# Fitting a helical minibinder to a DUF3836 sheet

A tyrosine flanked by other tyrosines and methionines marks the β-sheet binding site of the target, a DUF3836 domain-containing protein from Bacteroidaceae.

Target sequence: MKTKVSLKTMIVSALLLVCGLSTYADNKSNLIYNSEEVNGVMVGQTVYKMDGNTLANYMKYNYKYDDQKRMTESEAMKWDADRGIWHNDMCIRYAYQGKSVTTTYYKWSNKKGEYVLVPEMTVTMDNPSM

Starting binder, 84 residues: MTEEEKKLLEEFFEIIEKHGLEEAFDEHIERYEKKNKKKISSAIEEIIVARYFLQLVIINDPGDPEAFAEIMLLSRDLADYLLK

Predicted starting complex, target first:
């Protein structure tokens, strides 16, 4: 029953052939993570990036939950070094209907001054952990 | 498949492999294809489904802050590609 070769397997094999050995050398991460908790629930994270010998602000995340402690929103802010502020970047929202979860993805538009939907990234599936 | 799509696909699959999620992802693909009554036929559709799969994994087990950050960063890269 599990003899079917998936499209994922074929695509990954082709990518490994094209990318060669240099992709393994580029997998080093200089990211440093600092999480924030309130009452045992992770409500946010700040991510720093090593820039030479210094840590630089990179991304900041905020997480919201419903009364059942299910995540309803993940918002990302990106550090704007020129202005010295955290600036809106993206937001993911999670809607629950029975055992189904719909994710919707929004990207900040500087031109419009608001989050705009990225409709291709809206997906609804059953959550197998239910 | 574009070079950007190849990079995105590789990055999402690296996360899947890093956490030993290959079998769970294959089962997720089967459920997706059954629900939509079609086979996945493009790299971009597979990347979108992989992103969603990983998002489900982290919301079901929220105790891994680095995994949250990794998926958020990759989701941003995918969104940037789609908005071109």
């Amino acid at each position: 029953m599990k003899t079917k070769v998936s499209l994922k397997t074929m695509i990954v094999s082709a990518l490994l052939l094209v990318c060669g050995l240099s992709t393994y050398a580029d997998n080093k991460s200089n990211l440093i993570y600092n999480s924030e908790e309130v009452n045992g629930v992770m409500v946010g994270q700040t991510v720093y990036k090593m820039d030479g010998n210094t840590l630089a602000n990179y991304m900041k995340y905020n997480y919201k939950y419903d009364d059942q402690k299910r995540m309803t929103e993940s918002e990302a802010m990106k550090w704007d070094a020129d202005r010295g502020i955290w600036h809106n970047d993206m937001c993911i929202r999670y809607a629950y209907q029975g055992k189904s979860v719909t994710t919707t993805y929004y990207k900040w538009s500087n031109k419009k001054g608001e989050y705009v939907l990225v409709p291709e990234m809206t997906v609804t599936m059953d959550n197998p952990s239910m | 498949m574009t070079e950007e799509e190849k990079k995105l696909l590789e990055e999402f699959f690296e996360i899947i492999e890093k956490h030993g999620l290959e079998e769970a992802f294959d089962e997720h693909i089967e459920r997706y294809e059954k629900k939509n009554k079609k086979k996945i036929s493009s790299a971009i559709e597979e990347i979108i489904v992989a992103r969603y799969f990983l998002q489900l994994v982290i919301i079901n087990d929220p105790g891994d802050p680095e995994a949250f950050a990794e998926i958020m960063l990759l989701s941003r890269d995918l969104a940037d590609y789609l908005l071109k």

That tyrosine is target Y61, and it faces binder helix 4, while helix 3 lies along the strands bearing target Y94 and M125. Substitutions always refer to the binder. All structures and outcomes here come from computational predictions assessed at the interface, not from measurements.

## 1. S41→W + L73→I

When S41→W + L73→I is modeled, the complex is destabilized. Loop position 41 makes no lasting contact either way. In helix 4, L73 rests against target Y58, which isoleucine only grazes, and the binder shifts. The β-branched side chain may have too little reach. The starting design remains the current lead.

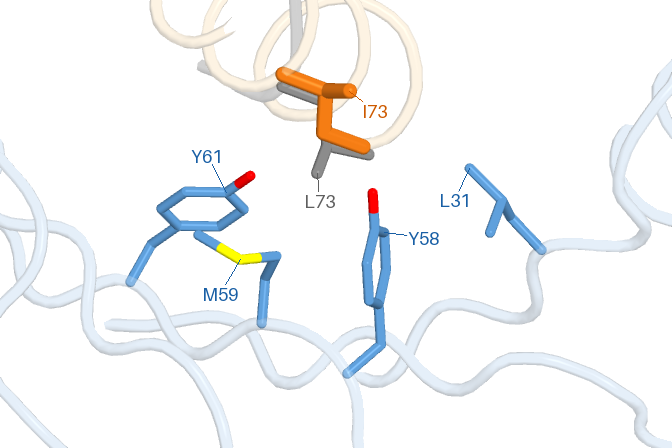
L73→I with target L31, Y58, M59 and Y61; the old side chain is gray, the new one orange and target residues blue. Each close-up shows one of several predicted models, with close polar atoms joined by dashes; the text goes by what most predictions agree on, which may be fewer bonds.

## 2. K6→R + E46→M

For K6→R + E46→M, predicted binding is sharply down. Position 6 stays off the interface. In helix 3, E46 skims target K8, whereas methionine meets hydrophobic V12 and L16. Helix 2 loses contacts with target M125 and P128, so the new patch may draw the binder out of place.

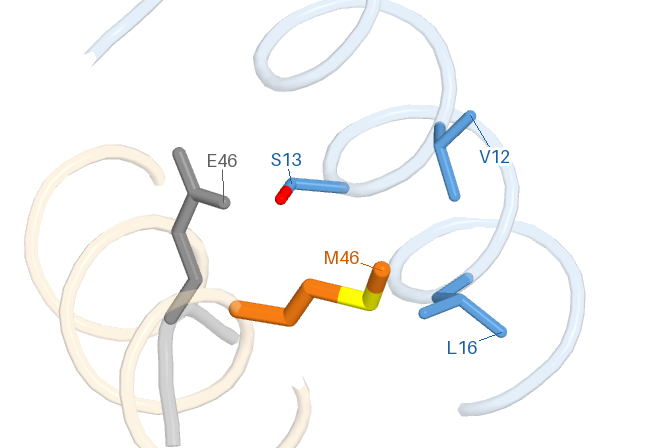
E46→M with target V12, S13 and L16, the old binder overlaid on the new pose.

## 3. F25→V + F68→W

Following F25→V + F68→W, the binder is expected to bind far less tightly. In helix 4, F68 nestles among target M42, Y63 and M71; the bulkier tryptophan loses M42. F25, in helix 2, has no stable target contact but may support the binder's fold. Either substitution could be responsible.

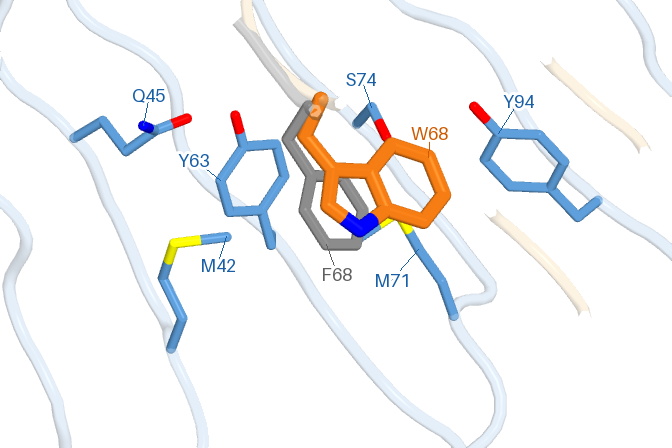
F68→W with target M42, Q45, Y63, M71, S74 and Y94.

## 4. E22→Q + D26→F

Modeling E22→Q + D26→F leaves the complex about as stable as before. Both sit in helix 2. Position 22 never settles against the target, and position 26 trades a glancing touch on target S6 for contact with T9, apparently too peripheral to matter. Neither is kept.

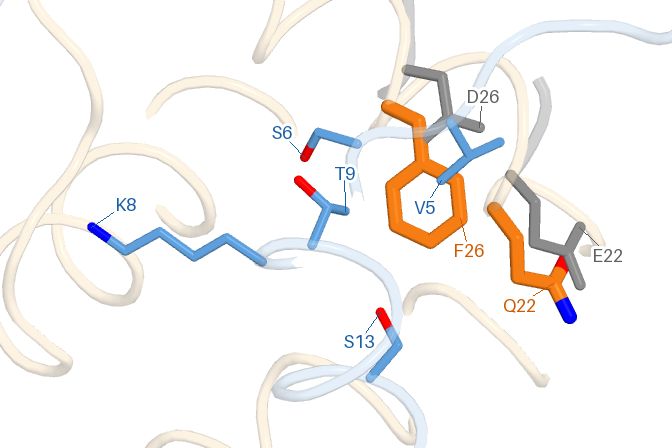
D26→F + E22→Q with target V5, S6, K8, T9 and S13.

## 5. F25→N + H28→L

The prediction for F25→N + H28→L is that binding goes down. H28 of helix 2 leans on target M125, which leucine scarcely reaches. The binder moves, and its R51 loses a hydrogen bond to target T103. Polar asparagine at position 25 may also loosen the fold.

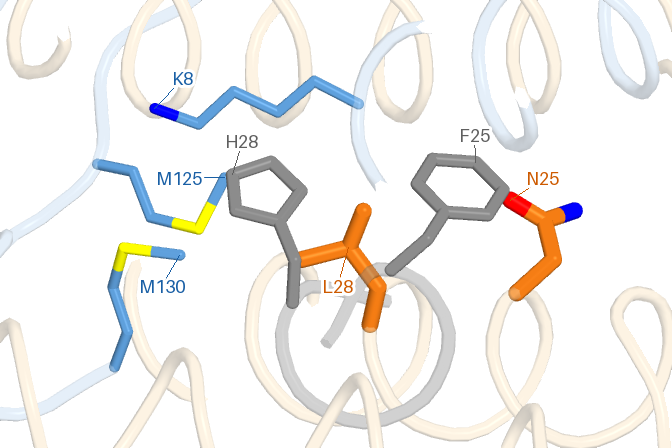
H28→L + F25→N with target K8, M125 and M130.

## 6. L9→Y + M72→W

With L9→Y + M72→W, the binder is predicted to hold less tightly. Position 9 is outside the interface. M72 of helix 4 contacts target Y61, S74 and M90; tryptophan adds Y63, E75, A76 and I92 and hydrogen-bonds to S74. However, helix 3 loses hydrogen bonds to target T103 and V101, suggesting that bulk under one helix can unseat its neighbor.

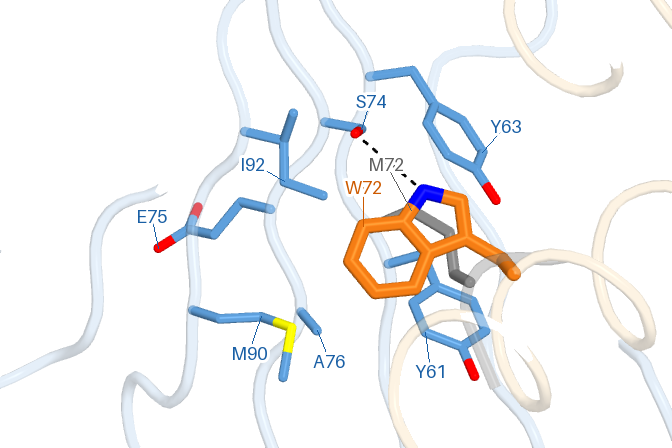
M72→W with target Y61, Y63, S74, E75, A76, M90 and I92.

## 7. F25→E + S42→W

When F25→E + S42→W is modeled, the complex is greatly destabilized. The binder cannot be placed reliably, so contacts offer no explanation. Neither F25 nor loop residue S42 steadily touches the target beforehand. Valine, asparagine and glutamate at position 25 all accompany losses, hinting at a structural role, though none is tested alone.

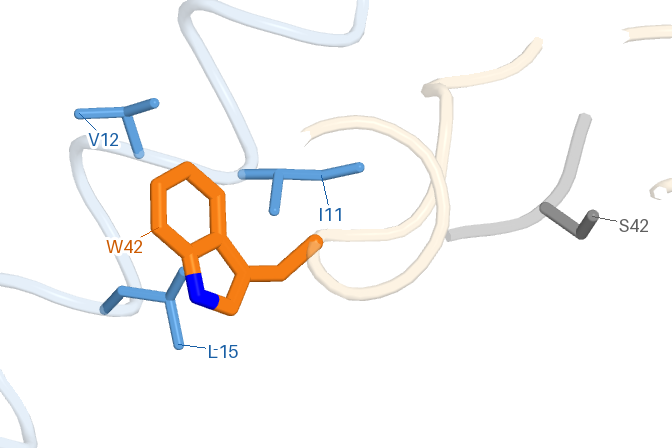
S42→W with target I11, V12 and L15, the variant overlaid on the earlier design's pose.

## 8. P62→Q + A69→I

For P62→Q + A69→I, predicted binding is strongly up. In helix 4, A69 reaches target Y33 and Y61; isoleucine keeps both and adds Q45 and V47, plausibly filling a largely hydrophobic hollow. The binder shifts, bringing helix 1 against target Y24. Position 62 makes no lasting contact, but removing its loop proline could help helix 4 settle, so the credit cannot be divided. This variant becomes the current lead.

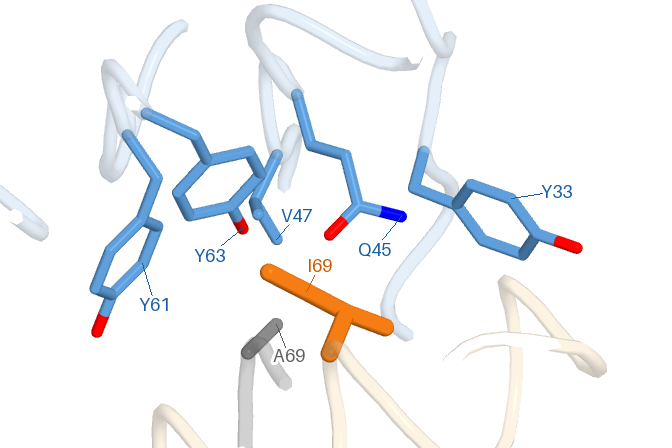
A69→I with target Y33, Q45, V47, Y61 and Y63.

## 9. P65→A + A79→S

Following P65→A + A79→S, much weaker binding is expected. At the start of helix 4, alanine preserves the backbone hydrogen bond to target Q45, though it lacks proline's rigidity. Farther along, serine loses the contact of A79 with target Y105, perhaps because a hydroxyl suits that ring less well than a methyl. Binder E10 and E11 also leave target Y24.

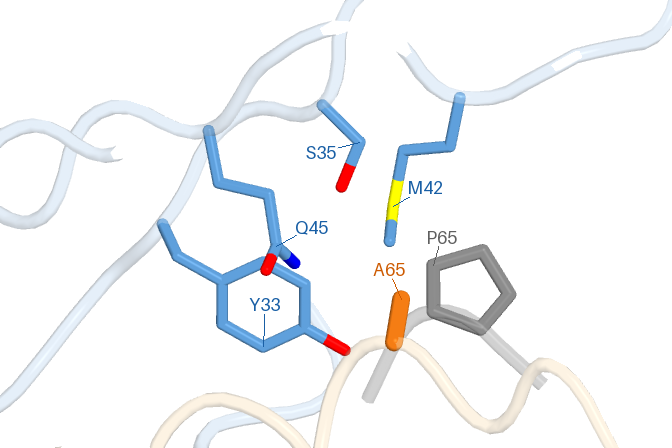
P65→A with target Y33, S35, M42 and Q45.

## 10. Y52→Q + Q55→L + D80→E

Modeling Y52→Q + Q55→L + D80→E gives a more stable complex. In helix 3, Q52 retains contact with target V123 and M125, while L55 gives up a hydrogen bond to target Y94 and lies against T103. Binder I58 now reaches target Y94, and binder I59 gains Y96 and N127, suggesting a snugger fit for this more hydrophobic stretch. In helix 4, E80 keeps the salt bridge to target K107, despite approaching negatively charged D89. All three substitutions join the current lead, their separate contributions unknown.

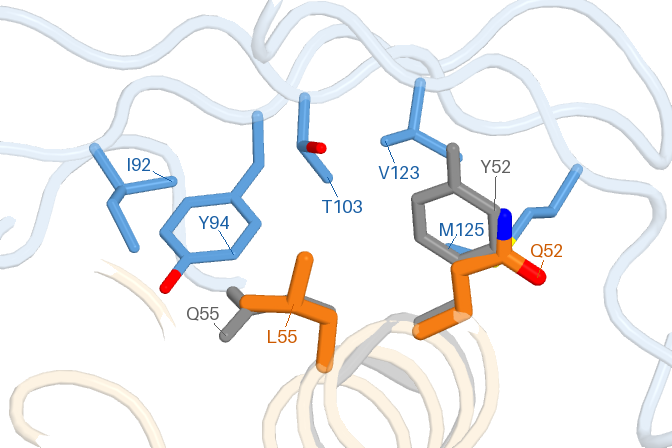
Q55→L + Y52→Q with target I92, Y94, T103, V123 and M125.

## 11. R31→M + Q52→L

The prediction for R31→M + Q52→L is that binding falls. R31 of helix 2 rests on target P128, a contact methionine loses. L52 adds target T103, but binder L56 and I59 pull away from target N127. Losing the target's tail may outweigh the local gain.

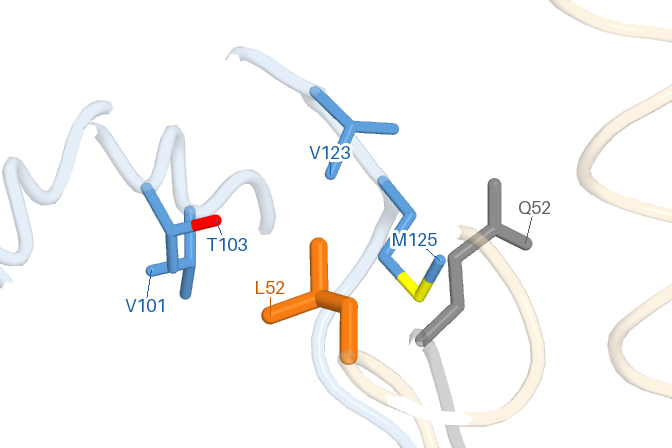
Q52→L with target V101, T103, V123 and M125.

## 12. L56→A + E66→Q

After L56→A + E66→Q, the binder is expected to bind about as tightly as the current lead. Alanine largely surrenders leucine's hold on target M125 and N127, but binder F53 finds target M130, possibly compensating. In helix 4, Q66 stays against target Y33 without the earlier backbone hydrogen bond. Neither is carried forward.

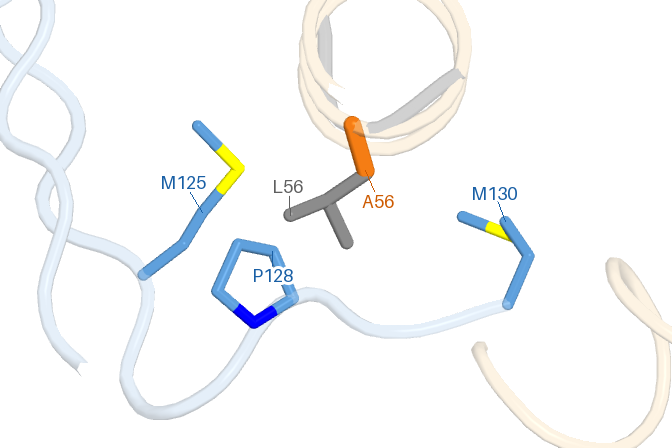
L56→A with target M125, P128 and M130, the old binder overlaid on the new pose.

## 13. I59→M + F68→L + M72→R

When I59→M + F68→L + M72→R is modeled, the complex is severely destabilized. Binder position 59 loses target Y96, V101 and N127 while gaining M71, and binder L68 only brushes the sheet. R72 hydrogen-bonds to target S74 but brings a charge against Y61 and Y63, where burying it is probably costly.

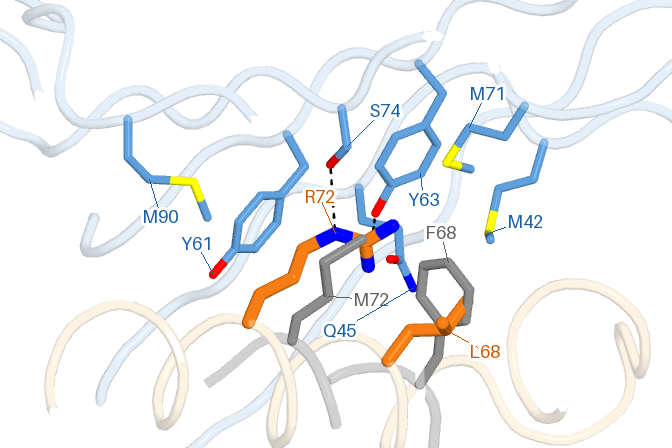
M72→R + F68→L with target M42, Q45, Y61, Y63, M71, S74 and M90, the old binder overlaid on the new pose.

## 14. I15→F + P65→L

For I15→F + P65→L, computed binding is down. Position 15 in helix 1 stays clear of the target. L65 touches target M42 and Q45 but loses the backbone hydrogen bond to Q45. As in the alanine variant, the start of helix 4 may miss proline's rigidity.

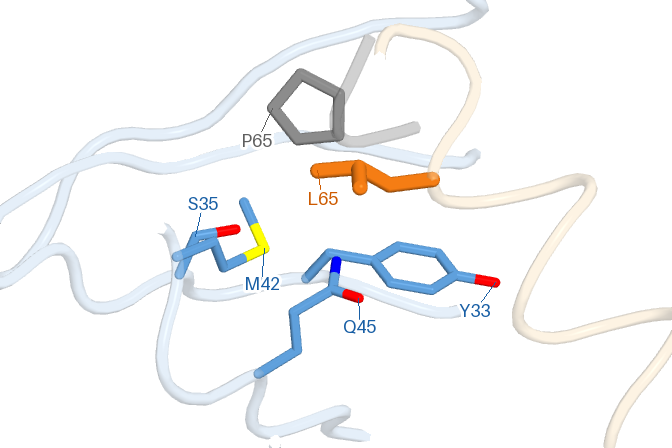
P65→L with target Y33, S35, M42 and Q45.

## 15. I69→M + L73→W

Following I69→M + L73→W, predicted affinity roughly matches the current lead. M69 keeps target Y33 and V47 but loses Y61. Position 73 swaps target V47, M59 and Y61 for K28, L31 and Y58. These large nonpolar side chains seem to offer a comparable fit, and the current lead stands.

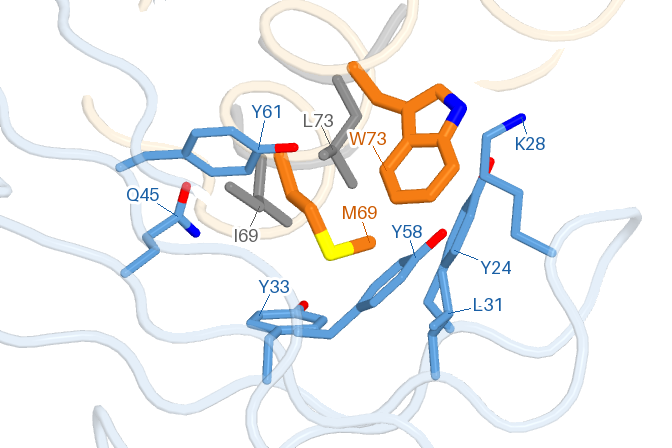
I69→M + L73→W with target Y24, K28, L31, Y33, Q45, Y58 and Y61.

## 16. I58→V + I59→M + R76→S

Modeling I58→V + I59→M + R76→S gives a less stable complex. Both helix 3 positions lose target Y94. In helix 4, R76 stretches across target M59 and M90 and forms a salt bridge with D89; serine appears too short for either job. Any of these losses could contribute.

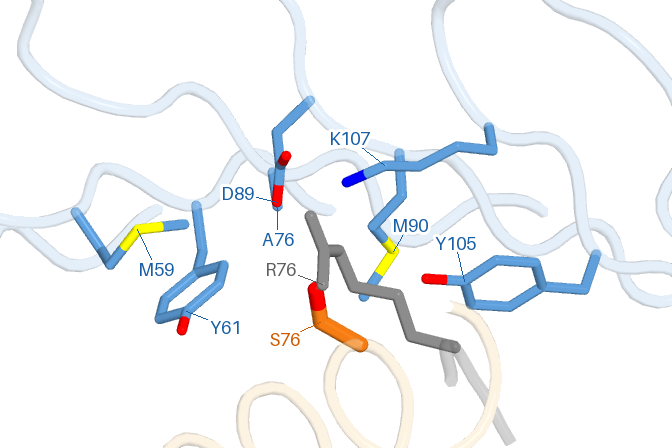
R76→S with target M59, Y61, A76, D89, M90, Y105 and K107.

## 17. F68→L + E80→D

For F68→L + E80→D, predicted binding is flat. L68 holds target Y63 but releases M42 and M71, while binder D80 still pairs with target K107. This tolerance suggests that the loss in variant 13 owes more to I59→M or M72→R. Neither new substitution is kept.

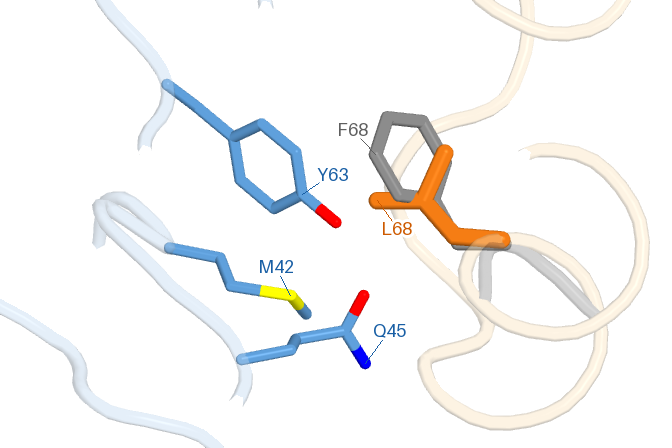
F68→L with target M42, Q45 and Y63, the old binder overlaid on the new pose.

## What the target favors

The best design is variant 10, carrying Y52→Q + Q55→L + P62→Q + A69→I + D80→E. Its interface is confidently modeled, and its predicted binding is far better than the starting design's.

Final sequence: MTEEEKKLLEEFFEIIEKHGLEEAFDEHIERYEKKNKKKISSAIEEIIVARQFLLLVIINDQGDPEAFIEIMLLSRDLAEYLLK

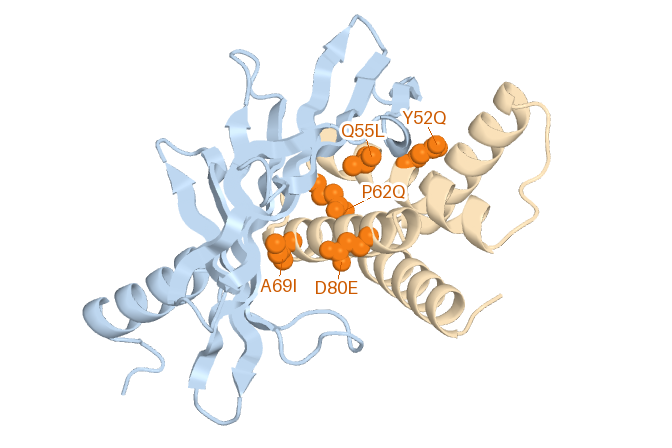
The final complex, with the target pale blue, the binder pale orange and side chains that differ from the start as orange spheres.

The predictions favor a hydrophobic face on binder helix 4, although every lesson here is inferred from grouped substitutions. Position 69 suits isoleucine or methionine against target Y33 and V47. Binder position 68 accepts phenylalanine or leucine, 72 suits flexible methionine, and 73 accepts leucine or tryptophan. P65 starts the helix, and A79 meets target Y105. Charges fit at the rim, with arginine at 76 for target D89 and either acidic residue at 80 for target K107.

On helix 3, the favored set is Q52, L55, I58 and I59, covering the target from Y94 and T103 to M125 and N127. The predictions argue against tryptophan at binder position 68 or 72, a charge at 72, methionine at 59, serine at 76 or 79, and replacing F25. New contacts with the target's hydrophobic N-terminal stretch bring no predicted gain; keeping both helices seated on the sheet appears to matter more.